The target was a peptidase inhibitor family I36 protein from Sanguibacter.

Target sequence: MVAVVTLLGFAPVTASASDGVGESDGSEPVVQLFSEAQCTSGAFCVWSEPSFAGIYRGVASTAPLSTGFVNSKSLWNRSSRAARVYSGTGGTGSWVCYTPSMKIASLSVPARSVALLASSSC

Starting minibinder sequence: GELELKGYKIIIEETPSEDGNLIEINAIRFPKDPNPITLTLDLDEMNEHQAELKAIFEKKYPDYDVDGNMKPFDYKGVIQLGYKFTLTKKQ

Predicted starting complex, target first:
């Protein structure tokens, strides 16, 4: 993560590198954009906070992935397949299906596990 | 068409296939007094309403098997929760 930023830059307008890197302070006001960027092409992505923030989990296969949190507060299906968000772990419980391209910055849905389907259709 | 279920208005959009073997039904739920702040899912309520709608469509279309799932819909620019039902003609 941070190394990638330094490869591009050192966003020389402070912020980084160095203490520049210390990053911490005023240097990274792009958390939301960076958080959304966690969702790579081909994945279905859920977050524990709205606006693509908080704990992130992405799935790119049909095997259910446990999220480690209870509710998803934002999500994005950047895959070409439909995705299910399950109330239980391991693909159990009730579920809601999301078609490709669906992107929701604010919701509250039980999301203890997630998986892609083989089809693009719900 | 539309119906009312447990304080929700349900917009029904049915699309039969030309050969009659398939009917797709979108059932989009709207609360009577909507709160536009956040899309919040009460999963037990959604499951209960799904079962009630399934029973309604089974009565209306007794020659079809009814299957459905929850999904969001973009209805006139606003995301609403609802169901997609697929009705398949019994063999």
């Amino acid at each position: 993560m941070v190394a990638v930023v330094t490869l591009l830059g050192f966003a020389p307008v402070t912020a980084s590198a160095s203490d520049g890197v210390g990053e911490s302070d005023g240097s990274e006001p792009v958390v939301q954009l960076f958080s959304e960027a966690q969702c790579t092409s081909g994945a279905f992505c859920v977050w524990s906070e709205p606006s693509f923030a908080g704990i992130y989990r992405g799935v790119a296969s049909t095997a259910p992935l446990s999220t480690g949190f209870v509710n998803s507060k934002s999500l994005w299906n950047r895959s070409s397949r439909a995705a299910r968000v399950y109330s239980g772990t391991g693909g159990t419980g009730s579920w809601v299906c999301y078609t490709p391209s669906m992107k929701i910055a604010s919701l509250s849905v039980p999301a203890r596990s997630v998986a892609l389907l083989a089809s693009s259709s719900c | 068409g539309e119906l009312e279920l447990k304080g929700y208005k349900i917009i029904i959009e049915e699309t039969p296939s030309e050969d009659g073997n398939l009917i797709e039904i979108n059932a989009i739920r709207f609360p009577k007094d909507p709160n536009p702040i956040t899309l919040t899912l009460d999963l037990d309520e959604m499951n209960e309403h799904q079962a009630e709608l399934k029973a309604i469509f089974e009565k209306k279309y007794p020659d079809y098997d009814v299957d459905g799932n929850m999904k969001p819909f973009d209805y006139k620019g606003v995301i609403q929760l609802g169901y997609k039902f697929t009705l398949t003609k019994k063999q």

All structures and outcomes described here were predicted by computation, and none was measured.

The first trial made the substitution Leu43Glu in the binder's first helix, where leucine lay against target Ser94 and Pro110. The change was expected to lower affinity sharply. No reliable bound structure emerged, possibly because a charged group suited this partly nonpolar site poorly.

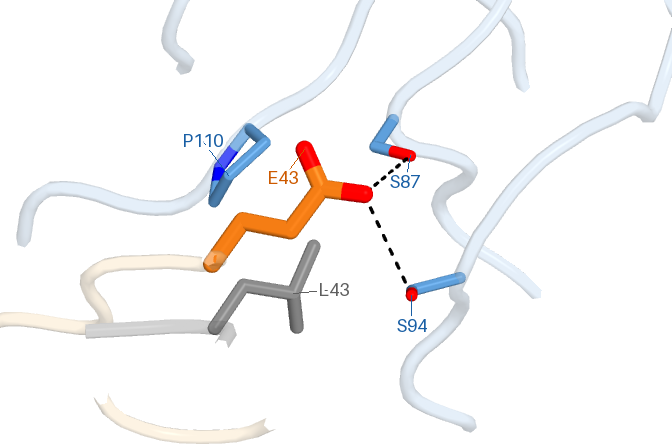
Leu43Glu near target Ser87, Ser94 and Pro110, with the old side chain gray, the new one orange and target residues blue. In every panel, a dashed line is a polar contact in that particular model; only those that persist from model to model count as bonds in the text.

Trial 2 replaced the same leucine with phenylalanine. When Leu43Phe was introduced, the modelled complex was tighter, and this became the running best. The ring kept both contacts and also reached target Ser87, Trp95 and Val96, probably covering surface that leucine had left open.

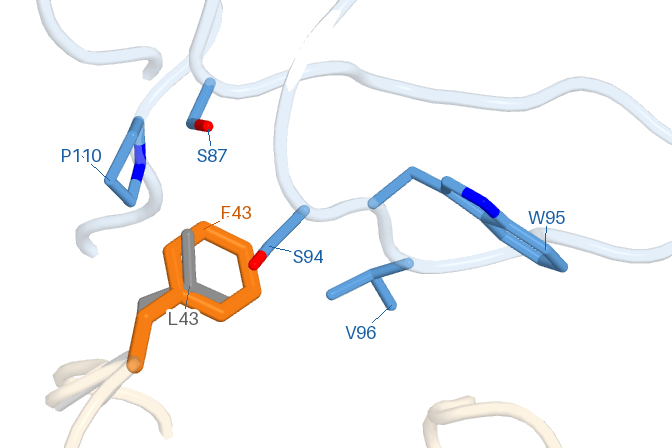
Leu43Phe with target Ser87, Ser94, Trp95, Val96 and Pro110.

Trial 3 tested Lys84Gly in the binder's fifth strand, where lysine only grazed target Ser121 and Cys122. Predicted affinity turned out far lower, and the binder could not be placed reliably. Such faint contacts hardly explained the loss; flexible glycine may have destabilized the strand.

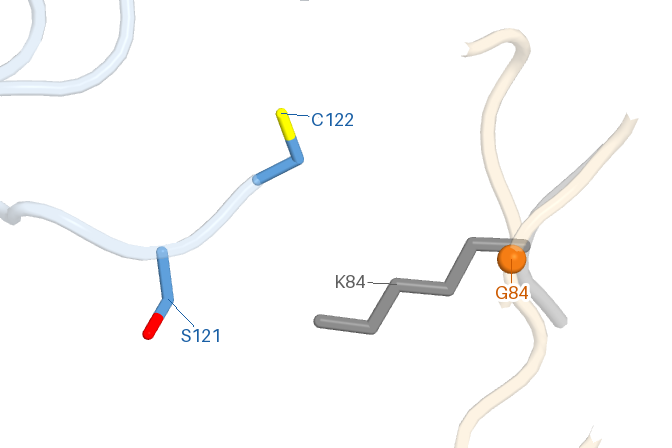
Lys84Gly with target Ser121 and Cys122.

Trial 4 made Leu41Met in a binder loop, where leucine touched target Val109 and Pro110 and formed a backbone hydrogen bond with Ser108. Computed binding went down against the running best. Methionine kept the side-chain contacts and added Val96, but the hydrogen bond disappeared, perhaps loosening the loop's hold.

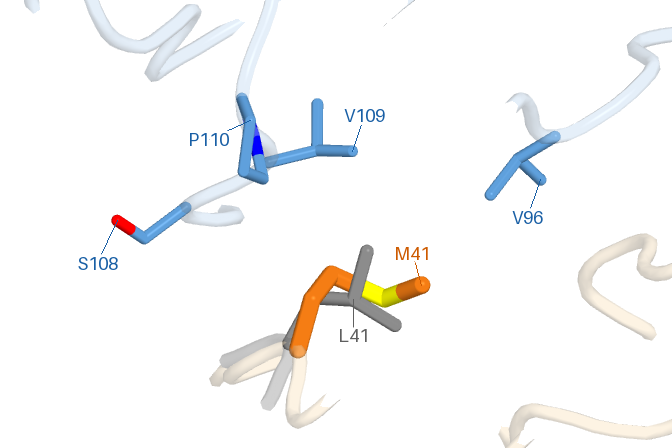
Leu41Met with target Val96, Ser108, Val109 and Pro110.

Trial 5 tested Met70Leu in the binder's fourth strand. Methionine rested on target Val96 and was hydrogen-bonded, backbone to backbone, to Cys97. For this substitution, predicted binding was lower. Both interactions survived, so the contacts left the decline unexplained.

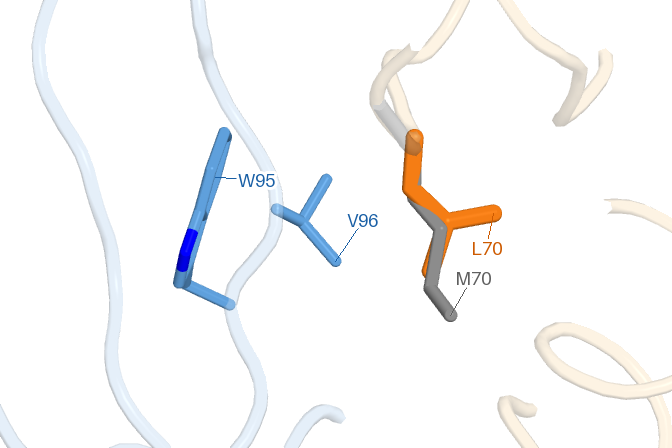
Met70Leu with target Trp95 and Val96.

Trial 6 made Lys71Met at the next binder position, where lysine leaned on target Cys122. It was expected to raise affinity and was carried forward. Methionine only brushed target Val96, Cys97, Thr99, Met102 and Cys122, but an uncharged chain may have suited these largely nonpolar neighbors.

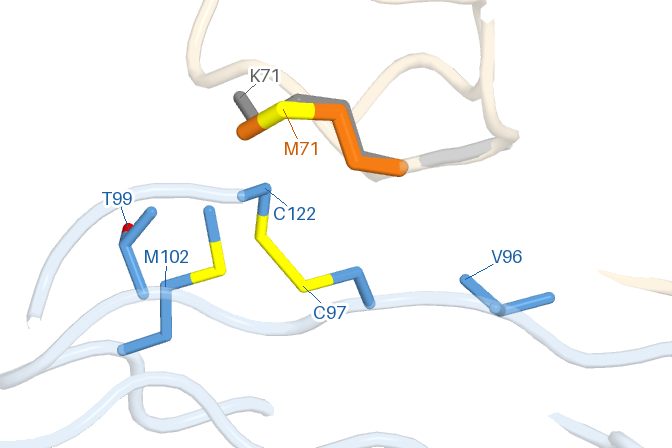
Lys71Met with target Val96, Cys97, Thr99, Met102 and Cys122.

Trial 7 turned to binder Asn69, which lay on target Trp95. With Asn69Val, the predicted complex was tighter, giving a new running best. Valine touched both Trp95 and Cys122, while binder Ile79 gained a contact with target Ile104. Valine's preference for strands, together with the added packing, may have helped.

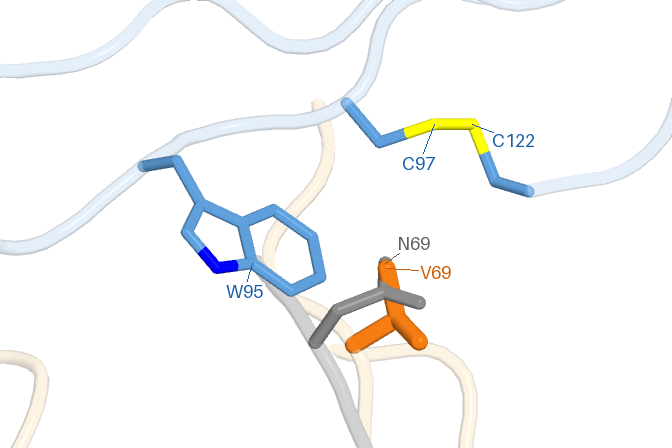
Asn69Val with target Trp95, Cys97 and Cys122.

Trial 8 combined Asn47Asp and Met71Asp. Binder Asn47 had hydrogen-bonded to target Ser94, and Met71 had touched Cys122. Computed affinity turned out much lower, with no dependable bound arrangement. Placing carboxylates at the interface may have cost too much in lost hydration, though neither substitution was tested alone.

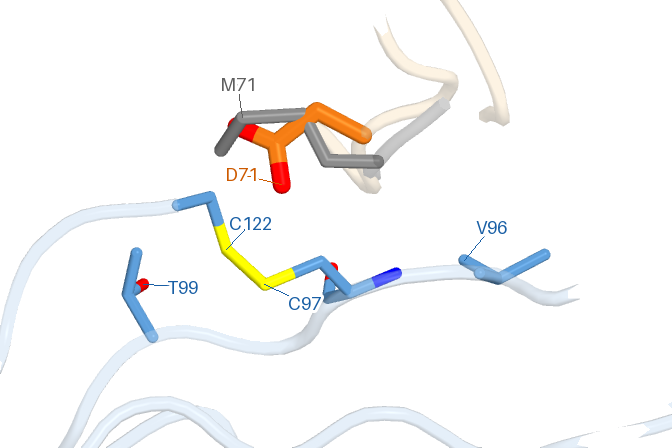
Met71Asp, laid onto the earlier design's pose, with target Val96, Cys97, Thr99 and Cys122.

Trial 9 paired Val69Arg with Pro72Ala. Binder Val69 had contacted target Trp95 and Cys122, and Pro72 had contacted Tyr98, Met102 and Ile104. Predicted binding was about level with the running best, which was retained. Arginine stayed on Trp95 and hydrogen-bonded to the Cys122 backbone. Alanine, which has the amide hydrogen that proline lacks, formed a backbone hydrogen bond with Cys97 but no longer reached Ile104. Binder Met71 gained a Cys97 contact and Asn47 lost its bond to Ser94, so gains and losses may have cancelled.

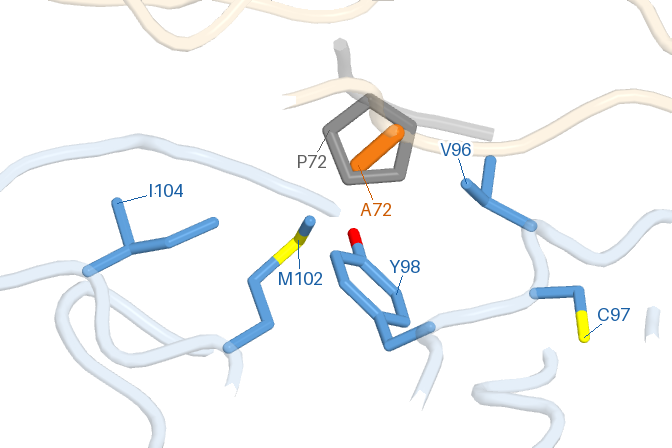
Pro72Ala with target Val96, Cys97, Tyr98, Met102 and Ile104.

Trial 10 introduced Leu41Phe and Pro72Lys. Binder Leu41 had engaged target Ser108, Val109 and Pro110, while Pro72 sat against Tyr98, Met102 and Ile104. For this pair, modelled binding was far lower, and no trustworthy complex was obtained. Crowding by the ring, a charge in a hydrophobic patch, or both could have been responsible.

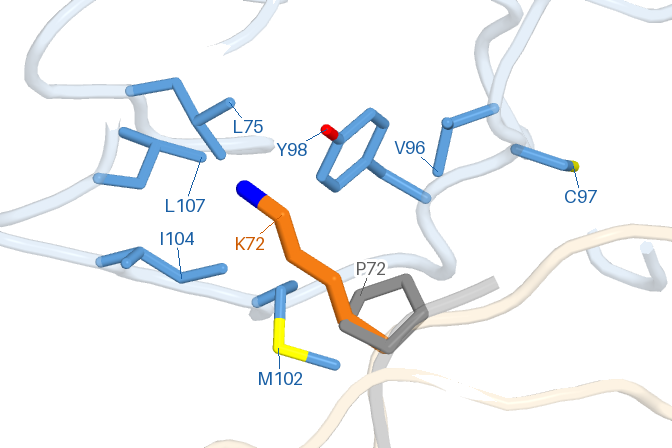
Pro72Lys, laid onto the earlier design's pose, with target Leu75, Val96, Cys97, Tyr98, Met102, Ile104 and Leu107.

Trial 11 made Met70Tyr at the binder residue that touched target Val96 and bonded to the Cys97 backbone. It was expected to lower affinity greatly. Tyrosine kept both interactions, but binder Phe43 lost target Ser87 and Asn47 lost Ser94, suggesting that the ring displaced the helix. Together with Met70Leu, this hinted that the site favored a slender, unbranched chain.

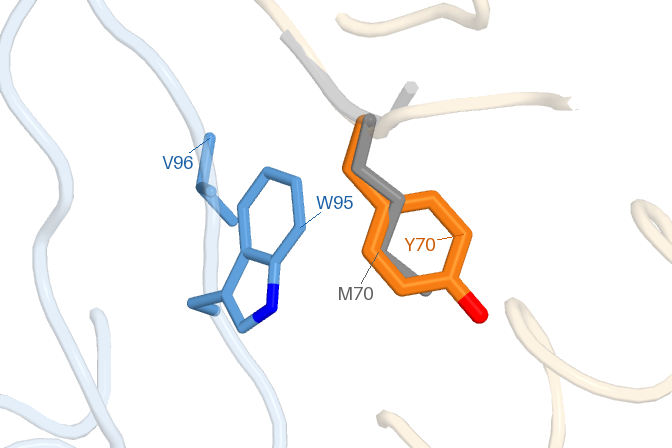
Met70Tyr with target Trp95 and Val96.

Trial 12 changed two binder loop residues with no stable target contact, through Asn35Asp and Pro36Asp. The predicted complex was essentially no different, and the pair was not kept. Neither aspartate engaged the target, which probably explained why the charges were tolerated. New contacts from binder Leu39 to target Ile104 and binder Thr40 to target Ser108 brought no evident benefit.

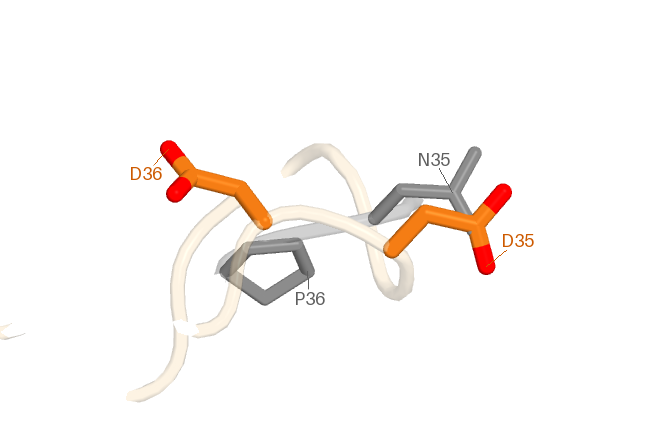
Asn35Asp and Pro36Asp, with no target residue close enough to be drawn.

Trial 13 combined Pro72Ala with Leu81Phe. Binder Pro72 had rested on target Tyr98, Met102 and Ile104, while Leu81, in the fifth strand, had scarcely reached Val96. Predicted affinity turned out higher, and both substitutions entered the running best. Alanine again bonded to the Cys97 backbone and touched Tyr98 and Met102, and phenylalanine spanned Val96, Tyr98 and Val109. Binder Met71 also gained Cys97. Together these gains apparently outweighed the loss of binder Leu41's packing against Val109 and Pro110 and of Asn47's bond to Ser94, though neither substitution could be credited alone.

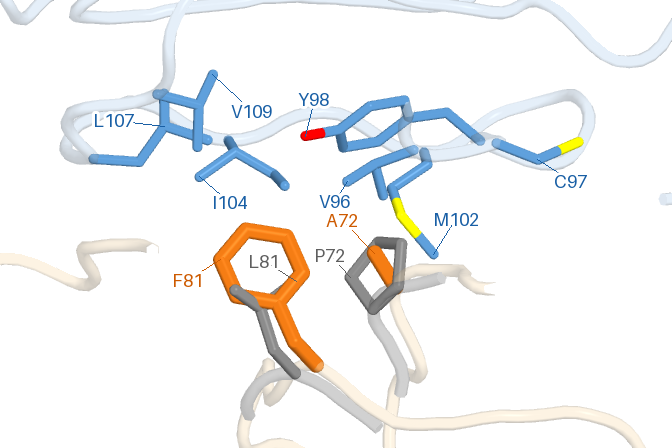
Pro72Ala and Leu81Phe with target Val96, Cys97, Tyr98, Met102, Ile104, Leu107 and Val109.

Trial 14 tested Met71Leu with Phe81Val. Binder Met71 had touched target Cys97 and Cys122, and Phe81 had covered Val96, Tyr98 and Val109. Computed binding fell far below the running best, even though binder Asn47 regained its bond to Ser94. Leucine kept both cysteine contacts, whereas valine reached only Val96. A gap left by the ring was a plausible cause, but an effect of leucine could not be excluded.

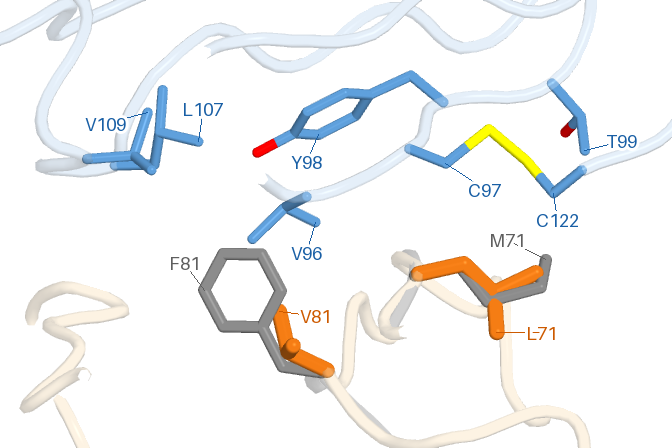
Met71Leu and Phe81Val with target Val96, Cys97, Tyr98, Thr99, Leu107, Val109 and Cys122.

Trial 15 paired Val69Phe with Met71Gln. Binder Val69 had contacted target Trp95 and Cys122, and Met71 had contacted Cys97 and Cys122. For these substitutions, predicted binding was roughly steady, and the running best stood. Phenylalanine kept valine's partners, glutamine retained only Cys122, and binder Asn47 bonded to Ser94 again. Both positions seemed to allow some variety.

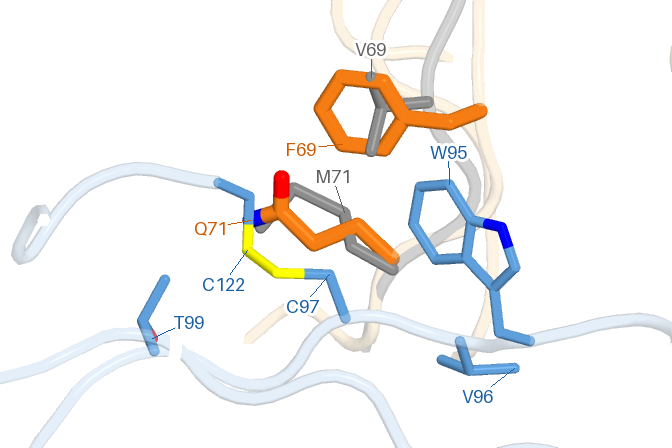
Met71Gln and Val69Phe with target Trp95, Val96, Cys97, Thr99 and Cys122.

Trial 16 made Ala72Ile, where the binder's alanine bonded to the target Cys97 backbone and touched Tyr98 and Met102. The substitution was expected to lower affinity. Isoleucine preserved these interactions, but binder Leu39 lost target Leu107 and Phe81 lost Tyr98, as though the bulkier side chain had pushed the surfaces apart.

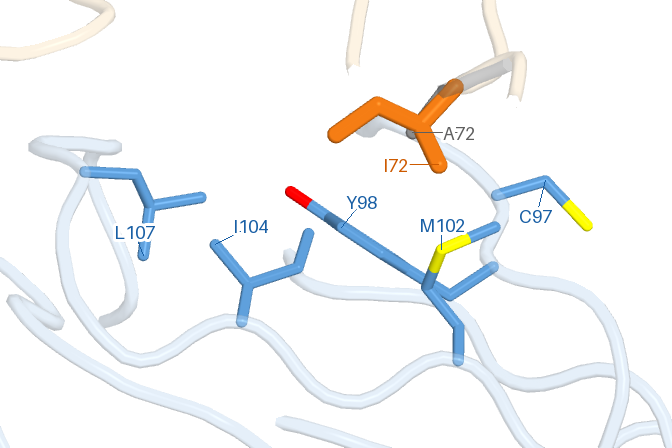
Ala72Ile with target Cys97, Tyr98, Met102, Ile104 and Leu107.

The best design overall came from trial 13 and carried Leu43Phe, Asn69Val, Lys71Met, Pro72Ala and Leu81Phe. It was predicted to bind far better than the starting design, through a confidently modelled interface.

Final sequence: GELELKGYKIIIEETPSEDGNLIEINAIRFPKDPNPITLTLDFDEMNEHQAELKAIFEKKYPDYDVDGVMMAFDYKGVIQFGYKFTLTKKQ

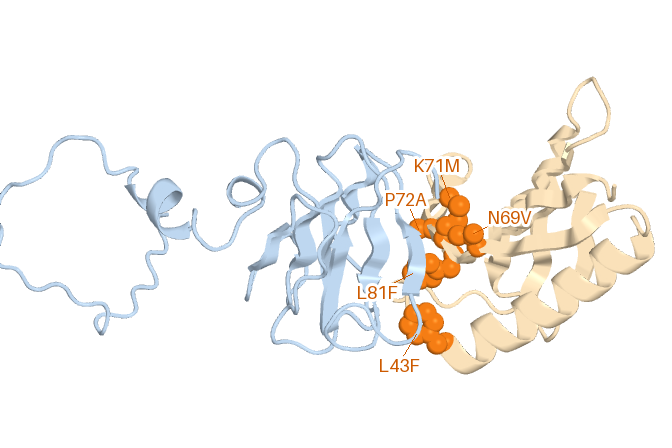
The whole final complex, with the target pale blue, the binder pale orange and side chains that differ from the start as orange spheres.

The predictions favored a binder that combined backbone hydrogen bonds with close hydrophobic packing. The bonds ran from binder positions 70 and 72 to target Cys97, and from Leu39 to target Ser108. The preferred side chains were an aromatic ring at 43 against target Trp95, Val96 and Pro110, slender methionine at 70 against Val96, and a small residue at 72 beside Tyr98 and Met102, accompanied by phenylalanine at 81 across Val96, Tyr98 and Val109. Valine at 69 and methionine at 71 suited the area around target Cys122, with some latitude. Binder Thr38 and Leu39 covered target Leu107, and Ile79 met Ile104, while the Asn47 hydrogen bond appeared dispensable.

The predictions argued against glutamate at binder position 43, methionine at 41, leucine or tyrosine at 70, isoleucine at 72 and glycine at 84. On the weaker evidence of paired substitutions, they also disfavored aspartates at 47 and 71, phenylalanine at 41 with lysine at 72, and leucine at 71 with valine at 81.